Researcher: The target is the head-tail connector protein from Carnobacterium maltaromaticum: MGEKDLERIKNYVKVDHDFDDDLLQEQYELAEQEIIDSVDRKADINEMREIKQFNYAALILTKHFYDNRGVVSSQNMLKISHSYATLVQKIRGLWYVDH

The starting antibody Fv, with its heavy chain (HC) and light chain (LC) each numbered sequentially, is: VH: EVQLVQSGAEVKKPGSSVKVSCKASGYTFTKYIINWVRQAPGQGLEWMGEIIPGTGLTFYAQKFQGRVTITADKSTSTAYMELSSLRSEDTAVYYCARAMPMTYGSGDLVYWGQGTTVTVSS VL: DIQMTQSPSSLSASVGDRVTITCRISENIFDFLAWYQQKPGKAPKLLIYAADNLADGVPSRFSGSGSGTDFTLTISSLQPEDFATYYCQHYATAPYTFGQGTKLEIK

Here is the predicted structure of the unmutated complex.
């Protein structure tokens, strides 16, 4: 993940300091993997990253992880917004046009 | 040259349904999202729904959920929008539109059909 | 649903004026915002996509700016053919809501 990607993540999550840079990077990578697991576990991440909705879903999920970083993990995934769920559904529809 | 050509104007009675067609040409139909947008007289643009023709997946605005059905026929490269239980407030121009070629189906609507006027009157 | 507030609703201006139209969105939509121009009896025309990218064939006097929740369309020197209605639209997640429109009229 490049510097432009981290700056984009921090801007979306509204973090104006550098203390959590490593955490945000890890959370974004986790978010990407979570979306891939929901769509197609065998998907090439570089192909998935060409779908704009995938990149946006990764930001939403990263913000969710960051905002809830002190919450007990078992319920964390259950509170993701309906907008995220709709977006994952759309990503699945787009992905399977050619796959 | 990308073109979206829509079916002609319709006059309908309340309670009936209308099905508007949108024939696409000049591109690979299955790879780009088709959106449906309407505009009542003197009013703004209202997004109704979309279809990914390659998979048949649809999304609808909640306002139209249960009354709108969007379909695509890959063999004729034609999308359809059917609106049922018509009311006078459904009087509008109905547009189909295709998104930008970047990534599968952004909402940036580059190519628009000419519009289909649907008038609902008793 | 994501709420959109476009302002002003109408605007009177003269040829040569610099005009700005704003769109405020209730959620952070990153750069998933488009601007359209519509003339009476015509389909809308895409002007700007991804907040600040000029669509093909659109004159360079049009520009977009902003990210997140606040977006602006600017016409640097108004021309006679620019008198039309302008709409913003987000396309972050369905439904892809339009702003209510800004009617730009000749003064």
């Amino acid at each position: 993940m490049g510097e432009k990607d981290l700056e984009r993540i921090k801007n979306y999550v509204k973090v104006d300091h550098d203390f959590d840079d490593d955490l945000l990077q890890e959370q974004y990578e986790l978010a990407e993997q979570e979306i891939i697991d929901s769509v197609d576990r065998k998907a090439d991440i570089n192909e998935m990253r060409e779908i704009k909705q995938f990149n946006y879903a990764a930001l939403i999920l990263t913000k969710h992880f960051y905002d809830n970083r002190g919450v007990v993990s078992s319920q964390n995934m259950l509170k993701i917004s309906h907008s995220y769920a709709t977006l994952v559904q759309k990503i699945r529809g787009l992905w399977y046009v050619d796959h | 040259e990308v073109q979206l050509v829509q079916s002609g104007a319709e006059v309908k009675k309340p309670g009936s349904s209308v099905k508007v067609s949108c024939k696409a040409s000049g591109y690979t139909f299955t790879k780009y999202i088709i959106n449906w947008v309407r505009q009542a007289p003197g009013q703004g643009l209202e997004w109704m729904g979309e279809i990914i023709p390659g998979t048949g997946l649809t999304f609808y605005a909640q306002k139209f959920q249960g009354r709108v059905t969007i379909t695509a026929d890959k063999s004729t490269s034609t999308a359809y929008m059917e609106l049922s239980s018509l009311r006078s407030e459904d009087t509008a121009v109905y547009y189909c539109a295709r998104a930008m070629p970047m990534t599968y189906g952004s909402g940036d609507l580059v190519y628009w059909g000419q519009g289909t006027t649907v008038t609902v009157s008793s | 649903d994501i709420q959109m507030t476009q302002s002003p609703s109408s605007l009177s201006a003269s040829v040569g004026d610099r005009v700005t139209i704003t769109c405020r969105i209730s959620e952070n939509i990153f750069d998933f915002l488009a601007w359209y121009q519509q003339k009476p009896g015509k389909a809308p025309k895409l002007l700007i996509y991804a907040a600040d990218n000029l669509a093909d064939g659109v004159p360079s006097r049009f520009s977009g700016s902003g990210s997140g929740t606040d977006f602006t369309l600017t016409i640097s020197s108004l021309q006679p053919e620019d008198f039309a209605t302008y709409y913003c639209q987000h396309y972050a997640t369905a439904p892809y809501t339009f702003g209510q429109g800004t009617k730009l009229e000749i003064k």

Modeller: All structures and binding outcomes here are computed predictions, not laboratory measurements.

Researcher: How does the first step go, with HC G54T + LC N28S?

Modeller: It is inferior by the score to the starting design, which stays the parent. HC Gly54 in CDR-H2 grazes target Val97, while LC Asn28 in CDR-L1 rests against target Tyr12 and has a backbone hydrogen bond to Tyr56. The variant has no reliable pose, and neither mutation can be singled out.

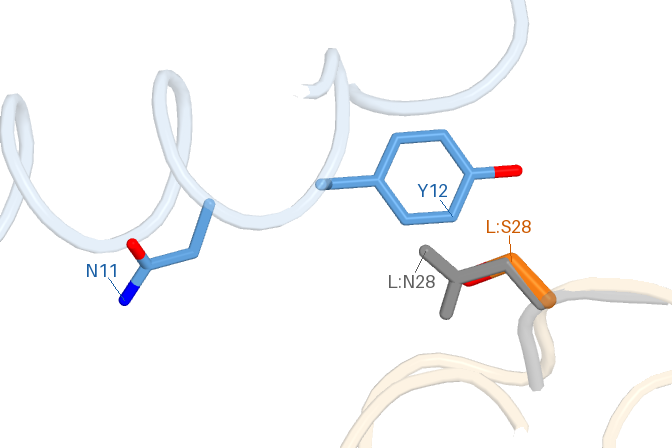
LC N28S near target Asn11 and Tyr12, with the old side chain gray, the new one orange and target residues blue. These views use one predicted model apiece and draw its polar contacts as dashes; a bond that most other predictions lack is treated as absent in the text.

Researcher: What about HC I33F + T103P, in CDR-H1 and CDR-H3?

Modeller: The calculation disfavors the pair. In the parent, HC Ile33 lies against target Leu94 and HC Thr103 against target Lys52. Phenylalanine adds bulk and proline restricts the backbone, so either could disturb the fit, but the variant's placement is too uncertain to tell.

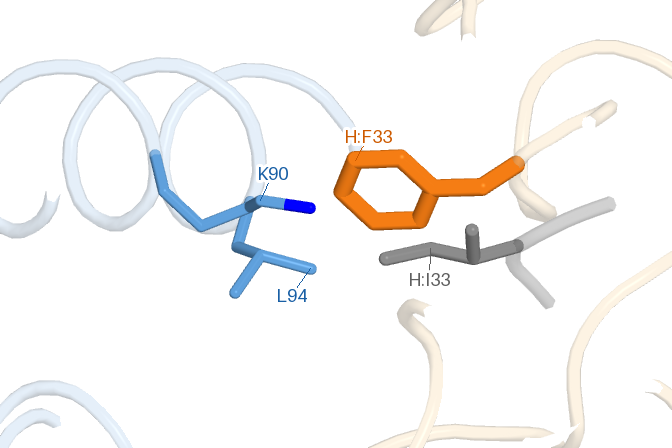
HC I33F beside target Lys90 and Leu94.

Researcher: And HC E50T, in CDR-H2?

Modeller: That is far inferior by the score. HC Glu50 forms a salt bridge with target Lys90, which a short, neutral threonine cannot reproduce. Losing that charge pair is the likely cause, though no dependable pose emerges to show it.

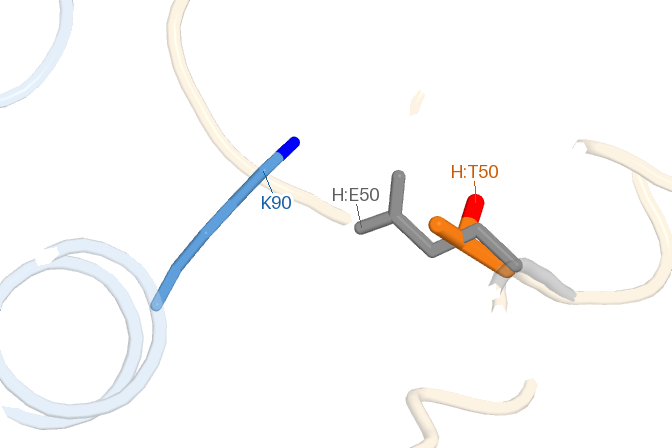
HC E50T near target Lys90, with the variant laid onto the parent's pose.

Researcher: What does HC T103Q do?

Modeller: The score is about level, so the parent stays. Threonine sits against target Lys52, whereas glutamine only brushes target Glu50 and Lys52. HC Met102 gains contact with target Leu94 and HC Ser106 hydrogen-bonds to target Lys90, but HC Thr55 loses its bond to the backbone of target Gly93. These changes may cancel out.

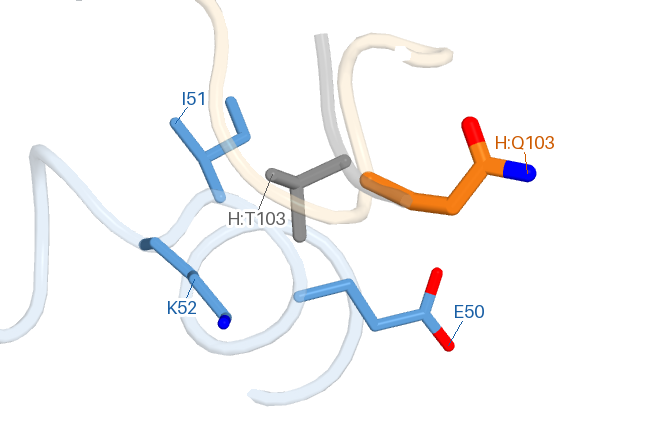
HC T103Q with target Glu50, Ile51 and Lys52.

Researcher: How does HC I33V fare?

Modeller: It is strongly favored by the calculation and becomes the parent. Isoleucine presses on target Leu94, while the smaller valine only skims Leu94 and Lys90. The gains appear elsewhere: HC Met102 meets target Leu94 and makes a backbone-to-backbone hydrogen bond with target Lys52. That lysine also gains a salt bridge to LC Asp31, though it loses contact with HC Thr103. Trimming the side chain may let the surrounding loops settle better.

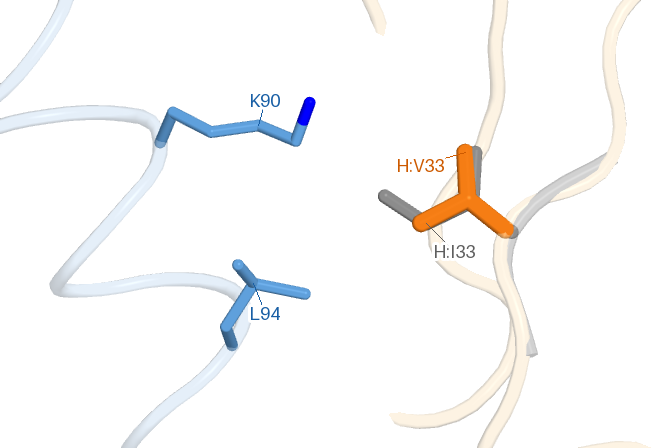
HC I33V next to target Lys90 and Leu94.

Researcher: What happens with LC T93I, in CDR-L3?

Modeller: This step is superior by the score and is carried forward. In the parent, threonine lies against target Leu87 alone; isoleucine also reaches Tyr56, Ser83 and Thr86. A larger, nonpolar side chain seems to fill this helical patch more fully.

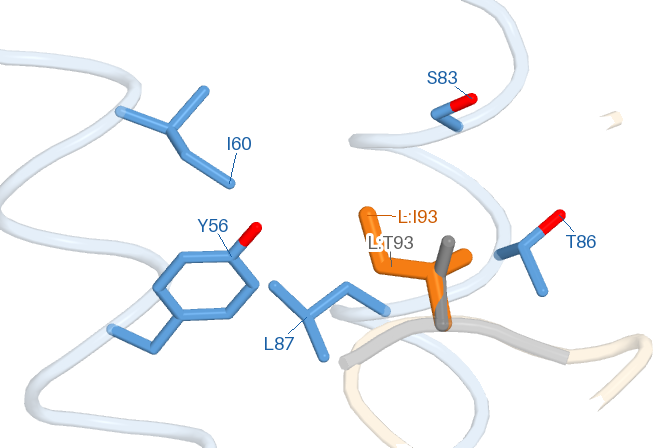
LC T93I among target Tyr56, Ile60, Ser83, Thr86 and Leu87.

Researcher: And HC T103Q + LC F30I?

Modeller: The calculation favors the pair, making it the new parent. At HC 103, packing against target Glu50 gives way to light contact with Glu50 and Lys52. In CDR-L1, LC Phe30 contacts target Arg8, Tyr56 and Leu59, whereas isoleucine nestles against Tyr12 and Tyr56. Its branched shape may suit those rings. HC T103Q alone is neutral on an earlier parent, but LC F30I is never isolated, so the gain belongs to the pair.

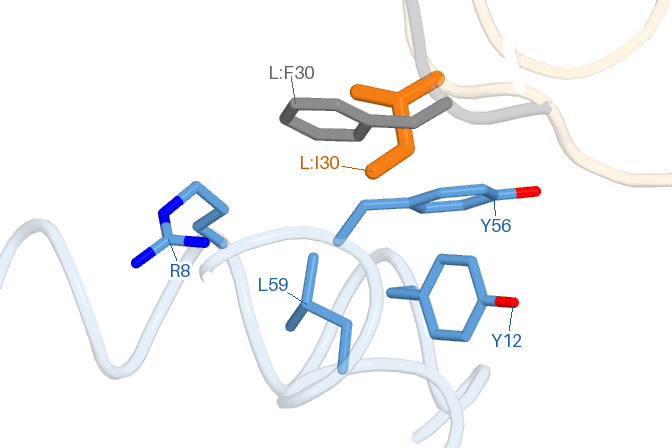
LC F30I with target Arg8, Tyr12, Tyr56 and Leu59.

Researcher: What of HC I52E + T55V, both in CDR-H2?

Modeller: The result is inferior by the score. HC Ile52 covers target Lys90, Gly93 and Leu94; glutamate forms a salt bridge to Lys90 and keeps Gly93 but gives up Leu94. HC Thr55 hydrogen-bonds to the backbone of target Gly93 and sits against Gly93, Tyr96 and Val97. Valine lacks the hydroxyl and only grazes Gly93 and Tyr96. HC Glu50, Leu57 and Met102 also lose packing. The new charge pair apparently cannot repay the combined losses.

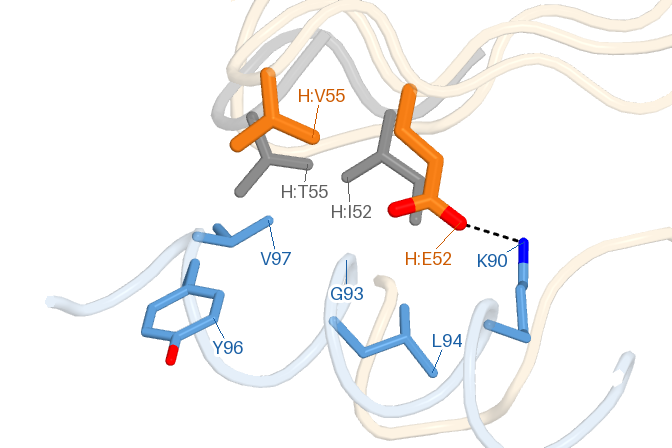
HC I52E + T55V with target Lys90, Gly93, Leu94, Tyr96 and Val97.

Researcher: How about HC G54F + LC A92W?

Modeller: These are heavily disfavored by the calculation. HC Gly54 just reaches target Val97, and LC Ala92 in CDR-L3 tucks against target Tyr56. Large rings could crowd either site, but without a trustworthy pose or separate variants the cause stays open.

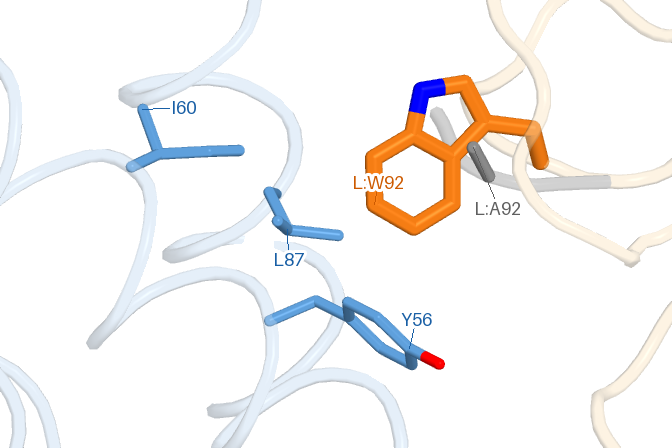
LC A92W near target Tyr56, Ile60 and Leu87.

Researcher: What comes of HC F59R, in CDR-H2?

Modeller: By the score, it is inferior. Phenylalanine lies across target Thr86, Gln89 and Lys90. Arginine keeps Thr86 and hydrogen-bonds to Gln89, but loses the broader packing. Its positive charge may also sit poorly near that lysine.

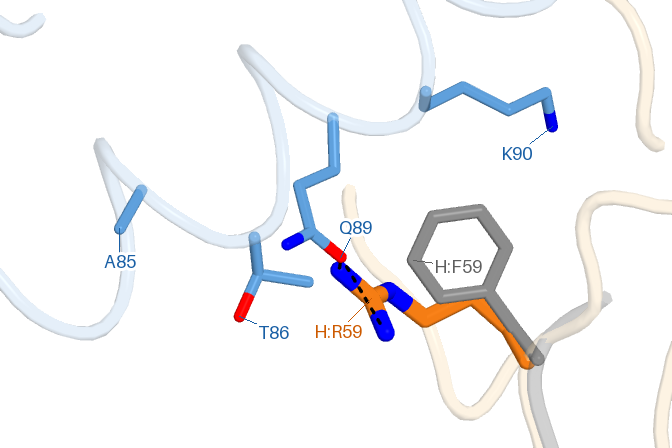
HC F59R beside target Ala85, Thr86, Gln89 and Lys90.

Researcher: And HC S106L, in CDR-H3?

Modeller: The calculation disfavors it. Serine fits against target Leu94, while leucine only brushes target Gln53. HC Gly105 loses its backbone hydrogen bond to that glutamine, and HC Glu50 and Met102 lose packing with target Lys90 and Ile51, respectively. The extra bulk probably shifts the loop.

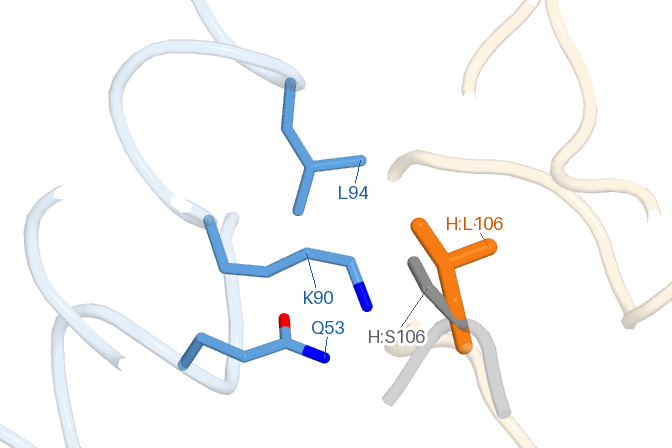
HC S106L with target Gln53, Lys90 and Leu94.

Researcher: What does LC F32H do in CDR-L1?

Modeller: It comes out far inferior by the score. Phenylalanine spans target Lys52, Gln53 and Tyr56, and histidine retains only Tyr56. HC Ser106 trades contact with target Leu94 for a hydrogen bond to target Lys90, which loses packing with HC Glu50. The smaller, more polar ring seems unable to cover the same surface.

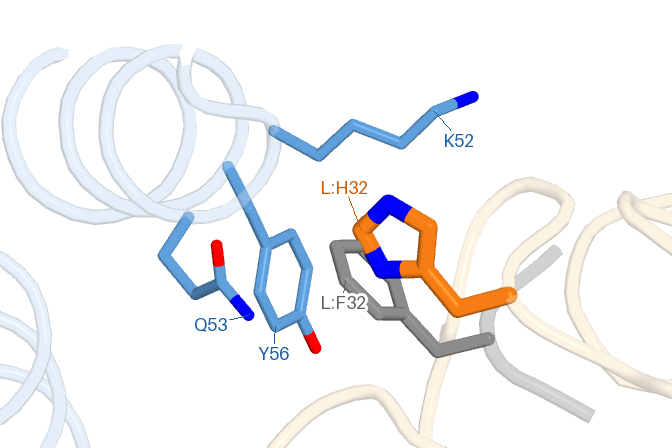
LC F32H against target Lys52, Gln53 and Tyr56.

Researcher: How does HC L57A, in CDR-H2, compare?

Modeller: The calculation has no real preference, and the parent is kept. Leucine rests on target Gly93, which alanine hardly reaches, so that contact appears to contribute little.

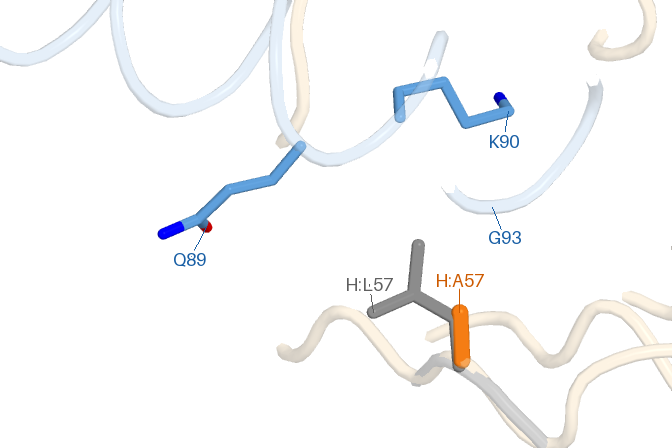
HC L57A near target Gln89, Lys90 and Gly93.

Researcher: What about HC I52K + LC F32L?

Modeller: That pair is strongly disfavored by the calculation. Lysine puts a positive charge where HC Ile52 meets target Lys90, Gly93 and Leu94, and leucine removes the ring lying on target Lys52, Gln53 and Tyr56. Either could hurt, but the complex cannot be modelled with confidence.

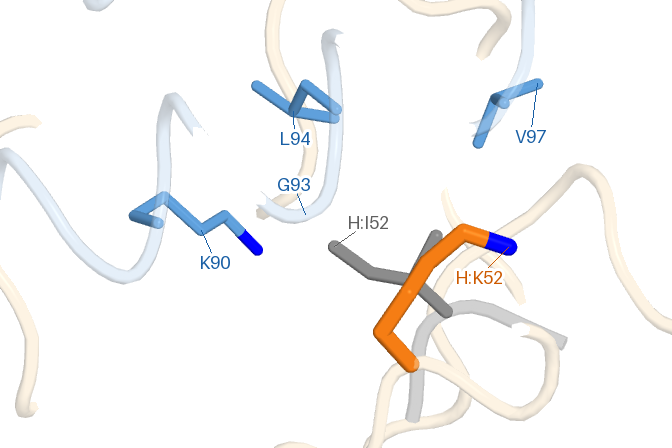
HC I52K with target Lys90, Gly93, Leu94 and Val97.

Researcher: And LC F32Y?

Modeller: Tyrosine is inferior by the score. It keeps phenylalanine's contacts with target Lys52 and Tyr56 and adds a hydrogen bond to the Lys52 backbone, but loses Gln53. Together with histidine, this suggests that the site prefers a nonpolar ring.

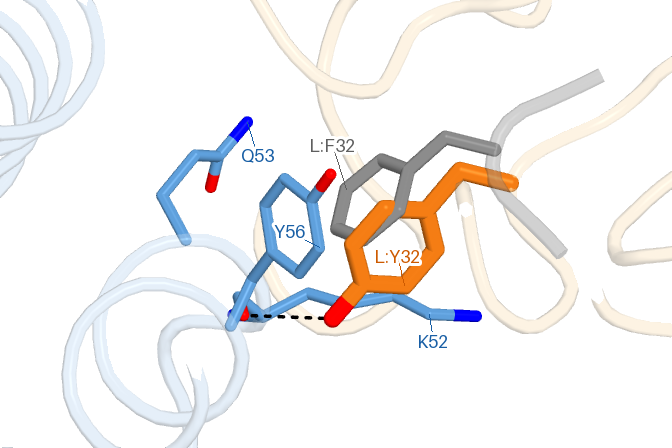
LC F32Y beside target Lys52, Gln53 and Tyr56.

Researcher: What happens with LC N28V?

Modeller: It is disfavored by the calculation. Valine preserves both the contact with target Tyr12 and the backbone hydrogen bond to target Tyr56. HC Ser106 loses its packing with target Leu94, but the local contacts do not explain the result.

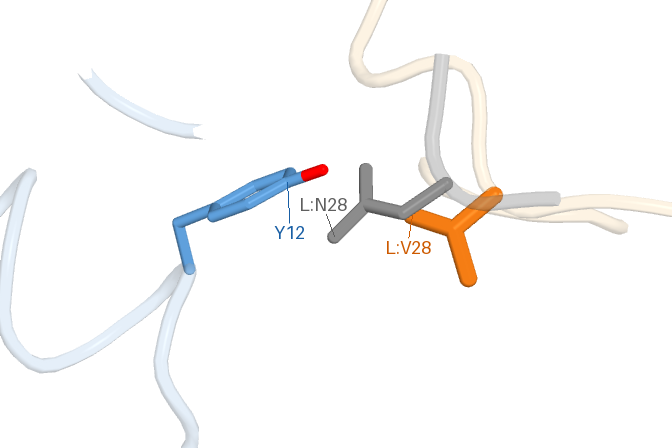
LC N28V next to target Tyr12.

Researcher: Which design is best overall?

Modeller: The one carrying HC I33V + T103Q and LC F30I + T93I. It is far superior to the start by the score, and its interface is predicted with confidence: VH: EVQLVQSGAEVKKPGSSVKVSCKASGYTFTKYVINWVRQAPGQGLEWMGEIIPGTGLTFYAQKFQGRVTITADKSTSTAYMELSSLRSEDTAVYYCARAMPMQYGSGDLVYWGQGTTVTVSS VL: DIQMTQSPSSLSASVGDRVTITCRISENIIDFLAWYQQKPGKAPKLLIYAADNLADGVPSRFSGSGSGTDFTLTISSLQPEDFATYYCQHYAIAPYTFGQGTKLEIK

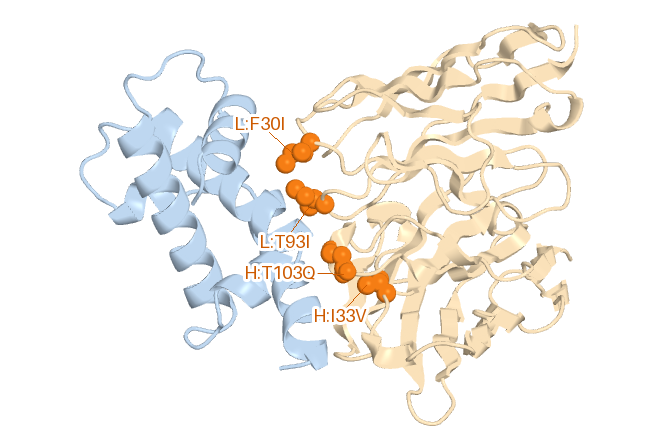
The whole final complex, with the target pale blue, the binder pale orange and side chains that differ from the start as orange spheres.

Researcher: What does this target want from a binder?

Modeller: The predictions favor close nonpolar packing on two helical patches, supported by charge pairs. Along target Thr86 to Asp98, they favor an acid at HC 50 for target Lys90, isoleucine at HC 52, threonine's hydroxyl at HC 55, phenylalanine at HC 59 and a compact valine at HC 33. The model also pairs HC Lys31 with target Asp98 and hydrogen-bonds LC Tyr96 to target Lys90.

Around target Tyr56, they favor phenylalanine at LC 32, isoleucine at LC 93 and asparagine at LC 28, with LC Ile30 supported only alongside HC Gln103. Nearby, LC Asp31 pairs with target Lys52, and the CDR-H3 backbone hydrogen-bonds to target Lys52 and Gln53.

The predictions argue against polar rings at LC 32, arginine at HC 59 and leucine's bulk at HC 106. Charges at HC 52 and larger residues at HC 54 or LC 92 are also suspect, though seen only in paired mutations. On this surface, trading close packing for an extra polar bond tends to weaken predicted binding.